The target is the sulfurtransferase complex subunit TusB from a Theionarchaea archaeon, with the sequence: MLYIVNKSPYSSHSLESCLKIAKEGDSVLLIEDGVLGVSHELVSKTQEKGISVYVLEADAHARGIQSPIPVVDYGGFVDLVAADGVVTWS

The starting binder is an antibody Fv with these variable domains: VH: QVQLQQSGSEMARPGASVKLPCKASGDNFVNRDFHWVKQRHGHGPEWIGNITPVTNQANYAEKFKNKVTLTVDRSSRTVYMHLSRLTSEDSAVYYCTRQDKGQPGAYWGQGTSLTVSS VL: DILMTQTPLSLPVSLGDQASISCRSSQNLLSSEGNNRLEWYLQRPGQSPKLLIYKASNRASGVPDRFSGSGSGTDFTLKISRVEAEDLGIYYCFQYRGDPFTFGGGTKLEIK

Backbone model:
Amino acid sequence: MLYIVNKSPYSSHSLESCLKIAKEGDSVLLIEDGVLGVSHELVSKTQEKGISVYVLEADAHARGIQSPIPVVDYGGFVDLVAADGVVTWS
Amino acid sequence: QVQLQQSGSEMARPGASVKLPCKASGDNFVNRDFHWVKQRHGHGPEWIGNITPVTNQANYAEKFKNKVTLTVDRSSRTVYMHLSRLTSEDSAVYYCTRQDKGQPGAYWGQGTSLTVSS
Amino acid sequence: DILMTQTPLSLPVSLGDQASISCRSSQNLLSSEGNNRLEWYLQRPGQSPKLLIYKASNRASGVPDRFSGSGSGTDFTLKISRVEAEDLGIYYCFQYRGDPFTFGGGTKLEIK
């Protein structure tokens, strides 16, 4: 399952709530304001559960963020959506 | 069903470079880590590194950082391991593996036997 | 690097015997979520390694129930309740808790 999170963990519970449902082997993609959370401890907690966390490069770049977690371009975003079932978590 | 196709045998001379393919078939490719393992004849396996196709991000064991480069071609669903400045120490079987549900070695290729000799 | 120490290095058995293989890690393999990042592999002659056990105690798909894994933290055990001819080969433990990922030195299960 791919979960798309578009809100900052500093201003929303979206990522935290997503973690209650996501399982080992699932993926999380941070987009829009969700990319503000790339250094949040919830991301580390997610990765420890065996969940892959990615950030959309364009949205990180637009906000001046150098991501410490893996980035995907728009082609990678399309490939992720095509490869798995998708849930938007807002 | 997931299958990882590797070349059977590769020959190279000392100082050359070689590019070893791992072609994946099955359902998932872009969001699964691929790992490479070296095994010299009569020795145990040794983890080299991994790559995630969707991010094109690779990680390497320190021992291999100046020897190995991992790349991916998403359109052909193929991961490549590039070995440079070959020596006889690089003669080994090289396995590619694909993770599943956090298990790094859920699927294994049959291995490529690389022989480096003058 | 996390050192993985296997004992014994060689384990001669008769078919039908119980076999027990030990793996000890130099660092704790238990993740913050409570999972041991420890796997067991069997490599038969001329073959690639095959995953037997993941997360220290879970059998991989298609692995017979005569294989069982136990232990936590730094001490792990693989048991085979009744050894069959297809079980002969070299067993490796493997950790993916710390970078680089590392294998144990191997235990050769062979006929007396």
């Amino acid at each position: 399952m791919l979960y798309i999170v578009n809100k900052s963990p500093y201003s929303s519970h979206s990522l935290e709530s997503c973690l209650k449902i996501a399982k080992e082997g699932d993926s999380v993609l941070l987009i829009e304001d969700g990319v503000l959370g790339v250094s949040h401890e919830l991301v580390s907690k997610t990765q420890e559960k065996g969940i892959s966390v990615y950030v959309l490069e364009a949205d990180a770049h637009a906000r001046g963020i150098q991501s410490p977690i893996p980035v995907v371009d728009y082609g990678g975003f399309v490939d992720l959506v095509a490869a798995d079932g998708v849930v938007t978590w807002s | 069903q997931v299958q990882l196709q590797q070349s059977g045998s590769e020959m190279a001379r000392p100082g050359a470079s070689v590019k070893l393919p791992c072609k994946a078939s099955g359902d998932n490719f872009v969001n699964r880590d691929f790992h490479w393992v070296k095994q010299r004849h009569g020795h145990g396996p040794e983890w080299i590194g991994n790559i995630t196709p969707v991010t094109n991000q690779a990680n390497y064991a320190e021992k291999f950082k100046n020897k190995v480069t991992l790349t991916v071609d998403r359109s052909s669903r193929t991961v490549y391991m590039h070995l440079s400045r070959l020596t006889s120490e690089d003669s080994a079987v090289y396995y590619c593996t694909r993770q599943d549900k956090g298990q790094p070695g859920a699927y294994w290729g049959q291995g490529t036997s690389l022989t480096v000799s003058s | 690097d996390i050192l993985m120490t296997q004992t014994p290095l060689s384990l001669p058995v008769s078919l039908g015997d119980q076999a027990s293989i030990s793996c000890r890690s130099s660092q704790n393999l238990l993740s913050s979520e409570g999972n041991n990042r420890l796997e067991w592999y069997l490599q038969r002659p001329g073959q690639s390694p095959k995953l037997l056990i993941y997360k220290a105690s879970n059998r991989a798909s298609g692995v017979p129930d005569r294989f069982s894994g136990s232990g936590s933290g730094t001490d792990f055990t693989l048991k085979i309740s009744r050894v069959e001819a297809e079980d002969l080969g070299i067993y490796y433990c493997f950790q993916y808790r710390g970078d680089p990922f590392t294998f144990g030195g191997g235990t050769k299960l062979e006929i007396k």

Residues are numbered sequentially along each chain, without an antibody numbering scheme. The complexes described here are computer models, and every binding outcome is predicted from them rather than measured.

The site on TusB combines a largely nonpolar patch (Tyr54, Pro70, Val72, Gly76 and Leu80), the nearby acids Asp73 and Asp79, and a charged region that includes loop residue Glu24 and helix residues Glu48 and Lys49. In the starting design, VH covers the patch with Asn31 of CDR-H1 and Val54, Thr55 and Gln57 of CDR-H2. VH Val30 rests on target Asp79, and framework residue VH Arg74 forms salt bridges with target Asp73 and Asp79.

VL faces the charged region. VL Lys55 pairs with target Glu24 and VL Arg97 with target Glu48, whose backbone takes a hydrogen bond from VL Arg37. VL Glu33 lies against target Glu48 and Lys49.

A script chooses the substitutions. Each candidate is made from the best design so far, called the parent, and compared with it.

## Candidate 1: VH N31I and T55W

Both substitutions replace small polar residues with hydrophobic ones. In the parent, VH Asn31 contacts target Leu80, and VH Thr55 sits against target Tyr54 and Pro70.

The candidate is predicted to bind much more weakly and is dropped. Its model gives no reliable placement on the target, so new contacts cannot be read. Tryptophan may be too large for the space threonine occupies, but either substitution could be responsible.

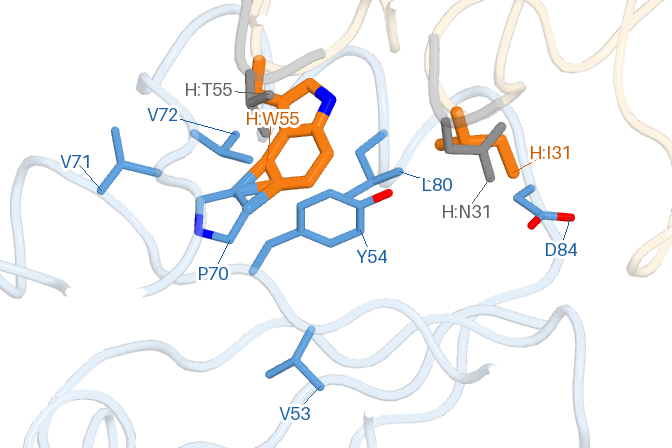
VH T55W and N31I near target Tyr54, Pro70 and Leu80, with old side chains in gray, new ones in orange and target residues in blue. Dashes in these pictures mark polar contacts in a single prediction; the discussion ignores those that don't recur across predictions.

## Candidate 2: VH Q57E and K101G

VH Gln57, which lies against target Pro70, becomes glutamate. VH Lys101 in CDR-H3, which only grazes target Glu24 and Gly25, becomes glycine.

The pair is expected to reduce affinity, so the parent stays. The modelled complex is too uncertain to show contacts. Both substitutions make the binder more negative, which plausibly suits this acid-rich site poorly, and glycine may also loosen the loop.

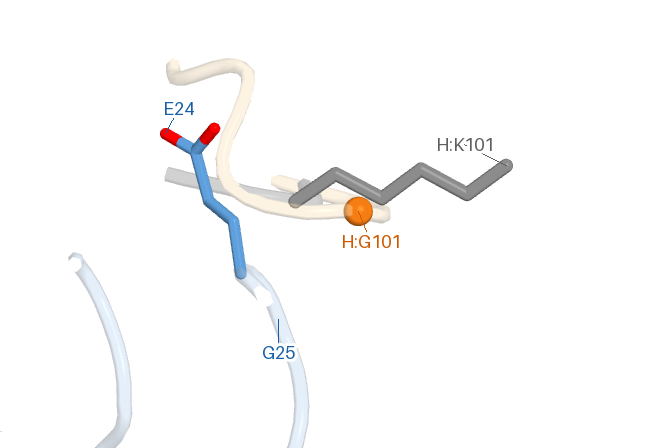
VH K101G beside target Glu24 and Gly25.

## Candidate 3: VH Q57Y and VL S31N

Here tyrosine replaces VH Gln57 next to target Pro70. Asparagine replaces VL Ser31, a CDR-L1 residue in marginal contact with target Glu48.

This candidate is predicted to bind more tightly and becomes the parent, carrying both substitutions forward. VH Tyr57 keeps the contact with target Pro70, and VL Asn31 makes a hydrogen bond to the backbone of target Glu48. Aromatic rings often stack well on proline, and asparagine reaches farther than serine. Either could help, and their contributions cannot be separated.

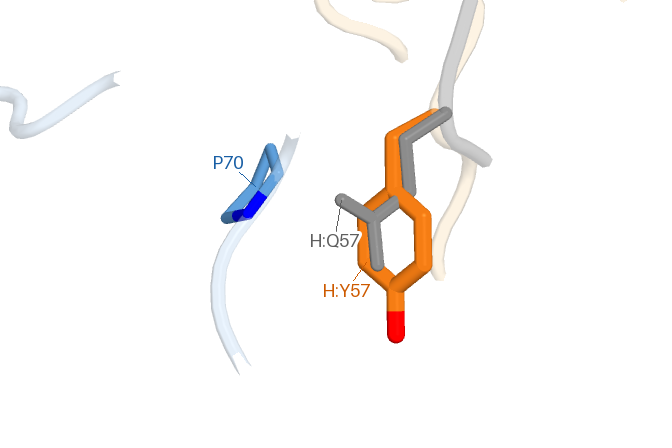
VH Q57Y next to target Pro70.

## Candidate 4: VH T52F and VL K55E

VH Thr52 in CDR-H2 rests on target Tyr54 and becomes phenylalanine. VL Lys55 in CDR-L2, the salt-bridge partner of target Glu24, becomes glutamate.

A large loss of affinity is expected, and neither substitution is kept. No dependable binding geometry emerges. The charge reversal would set one acid against another, while the phenyl ring may crowd target Tyr54.

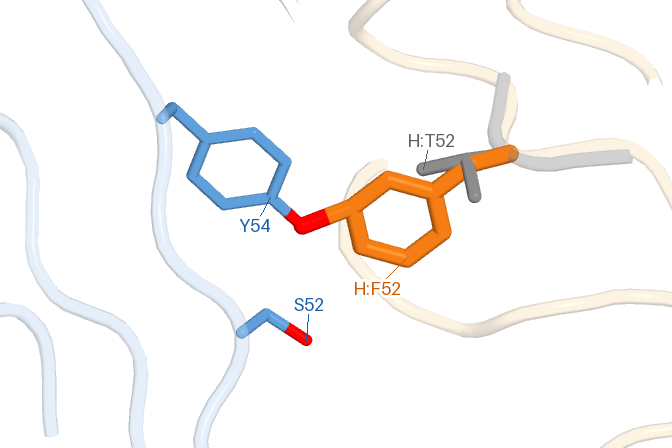
VH T52F with target Ser52 and Tyr54.

## Candidate 5: VH V54I

VH Val54 nestles among target Tyr54, Val72, Gly76 and Leu80. Isoleucine keeps its branched, nonpolar character and adds one carbon.

With this substitution alone, the Fv is predicted to bind far more weakly, so valine stays. The model no longer places the binder with confidence. A likely reading is that valine already fills the available space. Target Gly76 has no side chain to move aside, so extra bulk could press directly on the helix backbone.

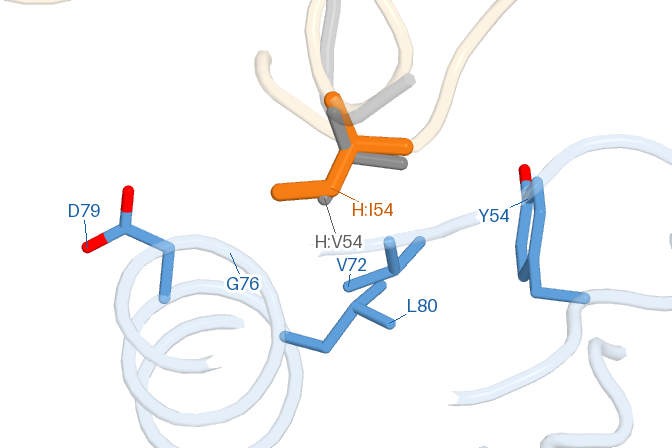
VH V54I among target Tyr54, Val72, Gly76 and Leu80.

## Candidate 6: VH V54L and VL S32R

Leucine now replaces VH Val54 in the same nonpolar patch. Arginine replaces VL Ser32, which hydrogen-bonds to target Glu48 from CDR-L1.

Together they are expected to reduce affinity sharply, and the parent is retained. The arrangement of the complex is again uncertain. Leucine, like isoleucine, is larger than valine, which fits a size limit at VH position 54. However, trading a short hydrogen-bonding serine for a long arginine may also cost something, even beside an acid.

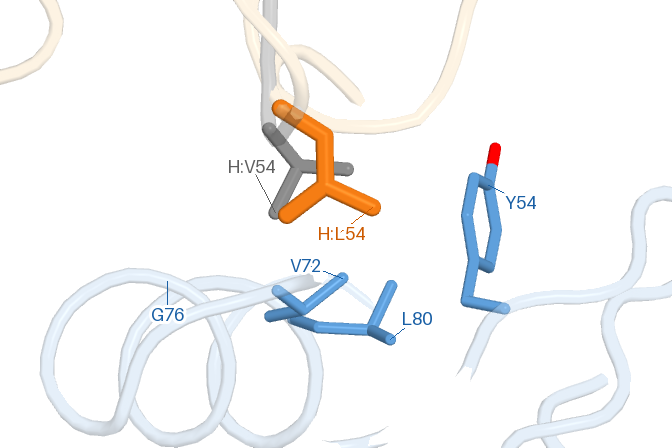
VH V54L with target Tyr54, Val72, Gly76 and Leu80.

## Candidate 7: VH Y57I and VL K55N

Isoleucine takes the place of VH Tyr57 on target Pro70, and asparagine takes that of VL Lys55 opposite target Glu24.

Weaker binding is predicted, and the candidate is set aside. VH Ile57 still leans on target Pro70, but VL Asn55 hardly reaches target Glu24. The missing salt bridge is a plausible cause, although loss of the aromatic ring may contribute.

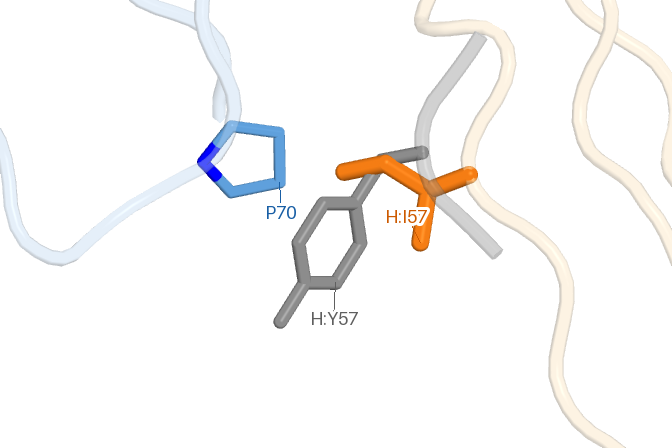
VH Y57I beside target Pro70.

## Candidate 8: VH T52Y

The only substitution puts tyrosine in place of VH Thr52, which contacts target Tyr54.

It is expected to reduce affinity greatly and is not kept. There is no trustworthy model of the new contacts, but an aromatic ring probably does not fit here. This suggests that phenylalanine could have harmed candidate 4 even without the charge reversal.

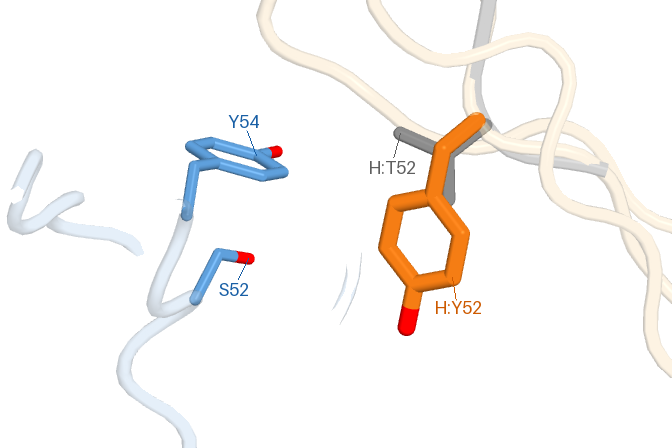
VH T52Y near target Ser52 and Tyr54.

## Candidate 9: VH N28T and T55E

VH Asn28 in CDR-H1, which just brushes target Ala83, becomes threonine. VH Thr55, against target Tyr54 and Pro70, becomes glutamate.

The result is predicted to bind much more weakly and is discarded. Its position on the target is unresolved. Glutamate would bring a charge onto a mostly nonpolar surface. Together with candidate 1, this hints that VH position 55 prefers a small neutral residue, though neither candidate changes it alone.

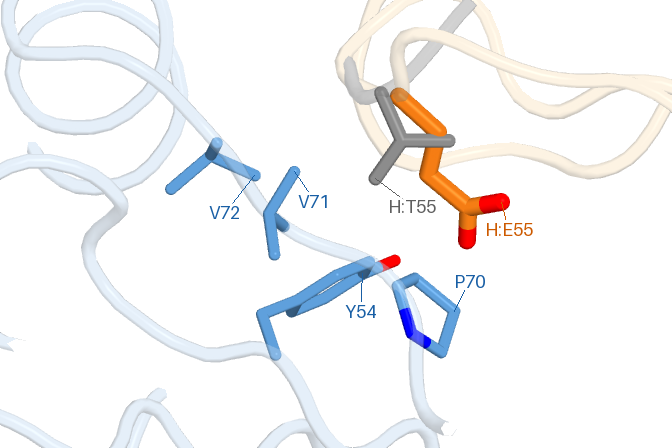
VH T55E with target Tyr54, Pro70, Val71 and Val72.

## Candidate 10: VH V30L and VL K55R

VH Val30, resting on target Asp79, becomes leucine. VL Lys55, paired with target Glu24, becomes arginine.

Predicted affinity is about the same, and the parent stays. VL Arg55 preserves the salt bridge, and VH Leu30 reaches target Leu80 as well as Asp79. Elsewhere, VH Arg74 loses its salt bridge to target Asp79, so the gain and loss may cancel.

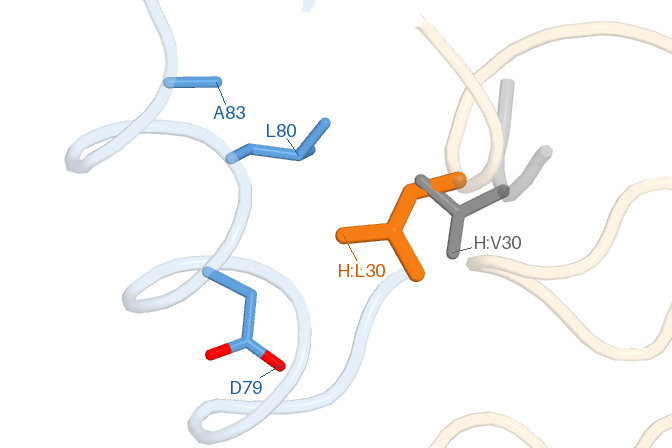
VH V30L near target Asp79, Leu80 and Ala83.

## Candidate 11: VH N31L

In the current parent, VH Asn31 makes only glancing contact with target Ser27, Tyr54, Leu80, Ala83 and Asp84. Leucine offers a nonpolar side chain of similar shape.

The substitution is expected to reduce affinity and is dropped. VH Leu31 does settle against target Leu2 and Leu80, so the contacts do not explain the loss. Perhaps an amide better suits these partly polar surroundings.

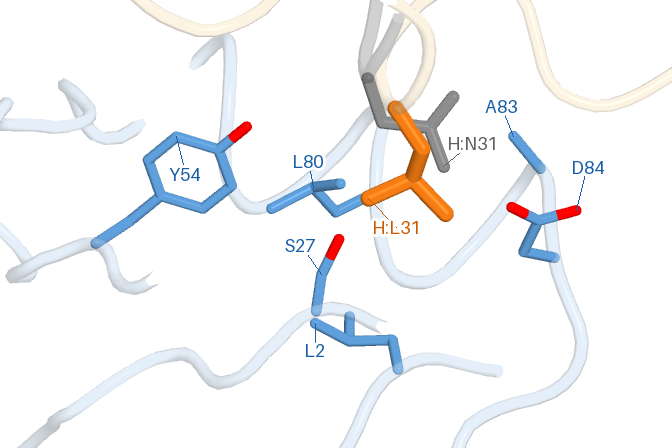
VH N31L among target Leu2, Ser27, Tyr54, Leu80 and Asp84.

## Candidate 12: VH N31T

The same lightly engaged VH Asn31 now becomes threonine, which is polar but branches closer to the backbone.

This candidate is also predicted to bind more weakly, and asparagine remains. VH Thr31 skims target Ser27, Tyr54 and Leu80 and no longer reaches Ala83 or Asp84. Polarity alone seems insufficient, so the reach or backbone preferences of asparagine may matter.

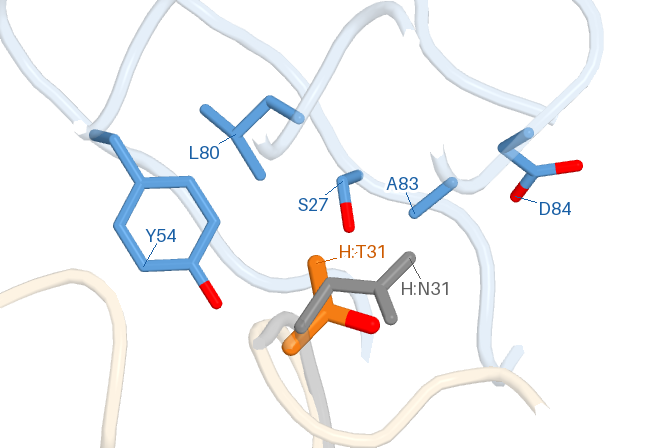
VH N31T with target Ser27, Tyr54, Leu80, Ala83 and Asp84.

## Candidate 13: VL E33Y

VL Glu33 in CDR-L1 lies against target Lys49 in the parent. Tyrosine replaces its negative charge with a neutral aromatic side chain.

The substitution is expected to enhance affinity greatly, and this candidate becomes the parent. VL Tyr33 lies across target Lys45, Glu48 and Lys49 and hydrogen-bonds to the backbone of Lys45. Nearby, VL Asn31 gains close contact with target Glu48, and VL Ser32 gains a backbone hydrogen bond to that residue.

Lysine and glutamate have nonpolar stems beneath their charged tips, and these probably give the ring a surface to cover. Removing an acid near target Glu48 may also relieve repulsion.

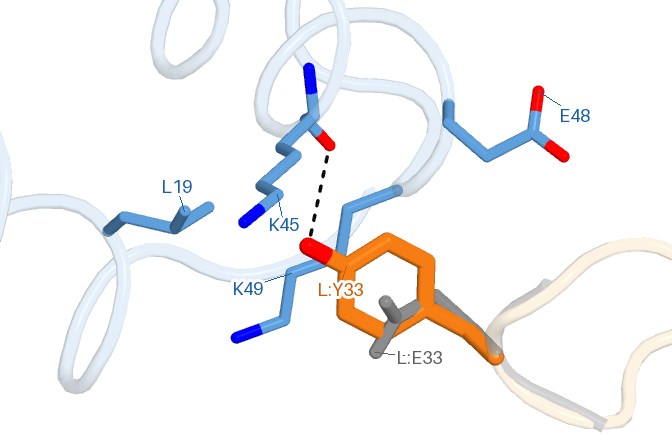
VL E33Y beside target Leu19, Lys45, Glu48 and Lys49.

## Candidate 14: VH V30L and N31T

These neighbouring substitutions are combined on the new parent. There, VH Val30 contacts target Asp79, and VH Asn31 lightly touches target Tyr54, Leu80, Ala83 and Asp84.

Little change in affinity is expected, and neither is carried forward. VH Leu30 adds contact with target Leu80, while VH Thr31 meets target Ser27 and forms a backbone hydrogen bond to target Tyr54. VH Arg32 also gains a hydrogen bond to the backbone of target Gly25, and VL Ser32 closes against target Glu48. The contacts do not explain why this fuller interface brings no predicted benefit.

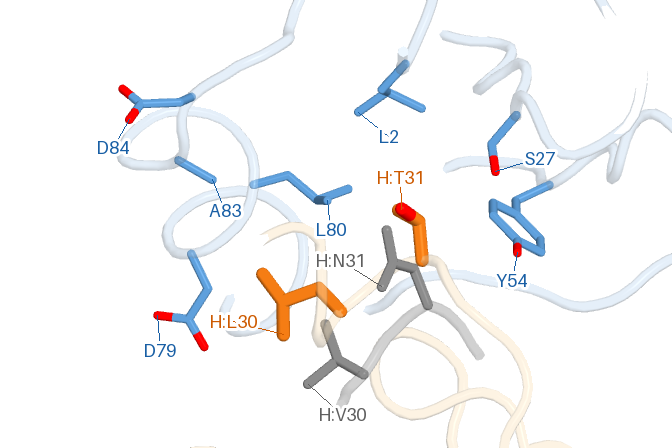
VH N31T and V30L near target Ser27, Tyr54, Asp79 and Leu80.

## Candidate 15: VH N31T

Threonine replaces VH Asn31, with its light contacts around target Leu80, in the same parent. This time VH Val30 is left in place.

The candidate is predicted to bind more weakly, so the parent stands. VH Thr31 rests on target Leu80 without the hydrogen bond seen in candidate 14. The outcome agrees with candidate 12 and suggests that VH Leu30 offsets the cost of threonine in candidate 14, perhaps by shifting the loop.

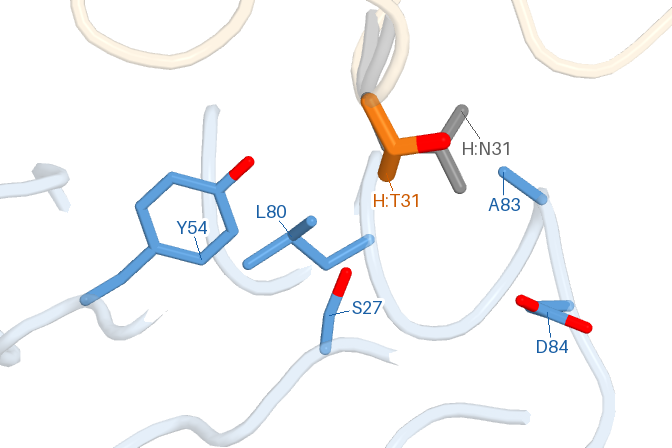
VH N31T among target Ser27, Tyr54, Leu80, Ala83 and Asp84.

## The resulting design

The best design is candidate 13, which carries VH Q57Y, VL S31N and VL E33Y. Its interface is modelled with confidence, and it is predicted to bind far more tightly than the starting Fv.

Its sequence is: VH: QVQLQQSGSEMARPGASVKLPCKASGDNFVNRDFHWVKQRHGHGPEWIGNITPVTNYANYAEKFKNKVTLTVDRSSRTVYMHLSRLTSEDSAVYYCTRQDKGQPGAYWGQGTSLTVSS VL: DILMTQTPLSLPVSLGDQASISCRSSQNLLNSYGNNRLEWYLQRPGQSPKLLIYKASNRASGVPDRFSGSGSGTDFTLKISRVEAEDLGIYYCFQYRGDPFTFGGGTKLEIK

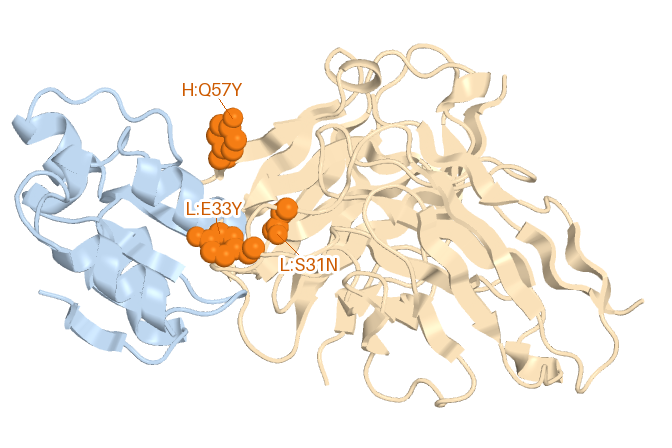
The whole final complex, with the target in pale blue, the binder in pale orange and the side chains that differ from the start as orange spheres.

## What the predictions favor against TusB

On the nonpolar patch, the predictions favor compact CDR-H2 side chains: VH Val54 against target Tyr54, Val72, Gly76 and Leu80, with threonine at VH position 52 and probably 55. Tyrosine suits VH position 57 over target Pro70, although its predicted benefit is seen only together with VL Asn31. In CDR-H1, valine or leucine appears acceptable at VH position 30, and asparagine is preferred at VH position 31.

In the charged region, the clearest predicted gain comes from VL Tyr33, which covers target Lys45, Glu48 and Lys49 and bonds to the helix backbone. Small polar residues at VL positions 31 and 32 add hydrogen bonds to target Glu48. Basic side chains complete the modelled interface, with VL Arg37 and Lys55 (or arginine) at target Glu24, VL Arg97 at target Glu48 and VH Arg74 at target Asp79.

The predictions argue against enlarging VH Val54 or placing an aromatic ring at VH position 52. Evidence from paired substitutions also disfavors bulky or acidic residues at VH position 55, an acid at VH position 57, and loss of the positive charge at VL position 55.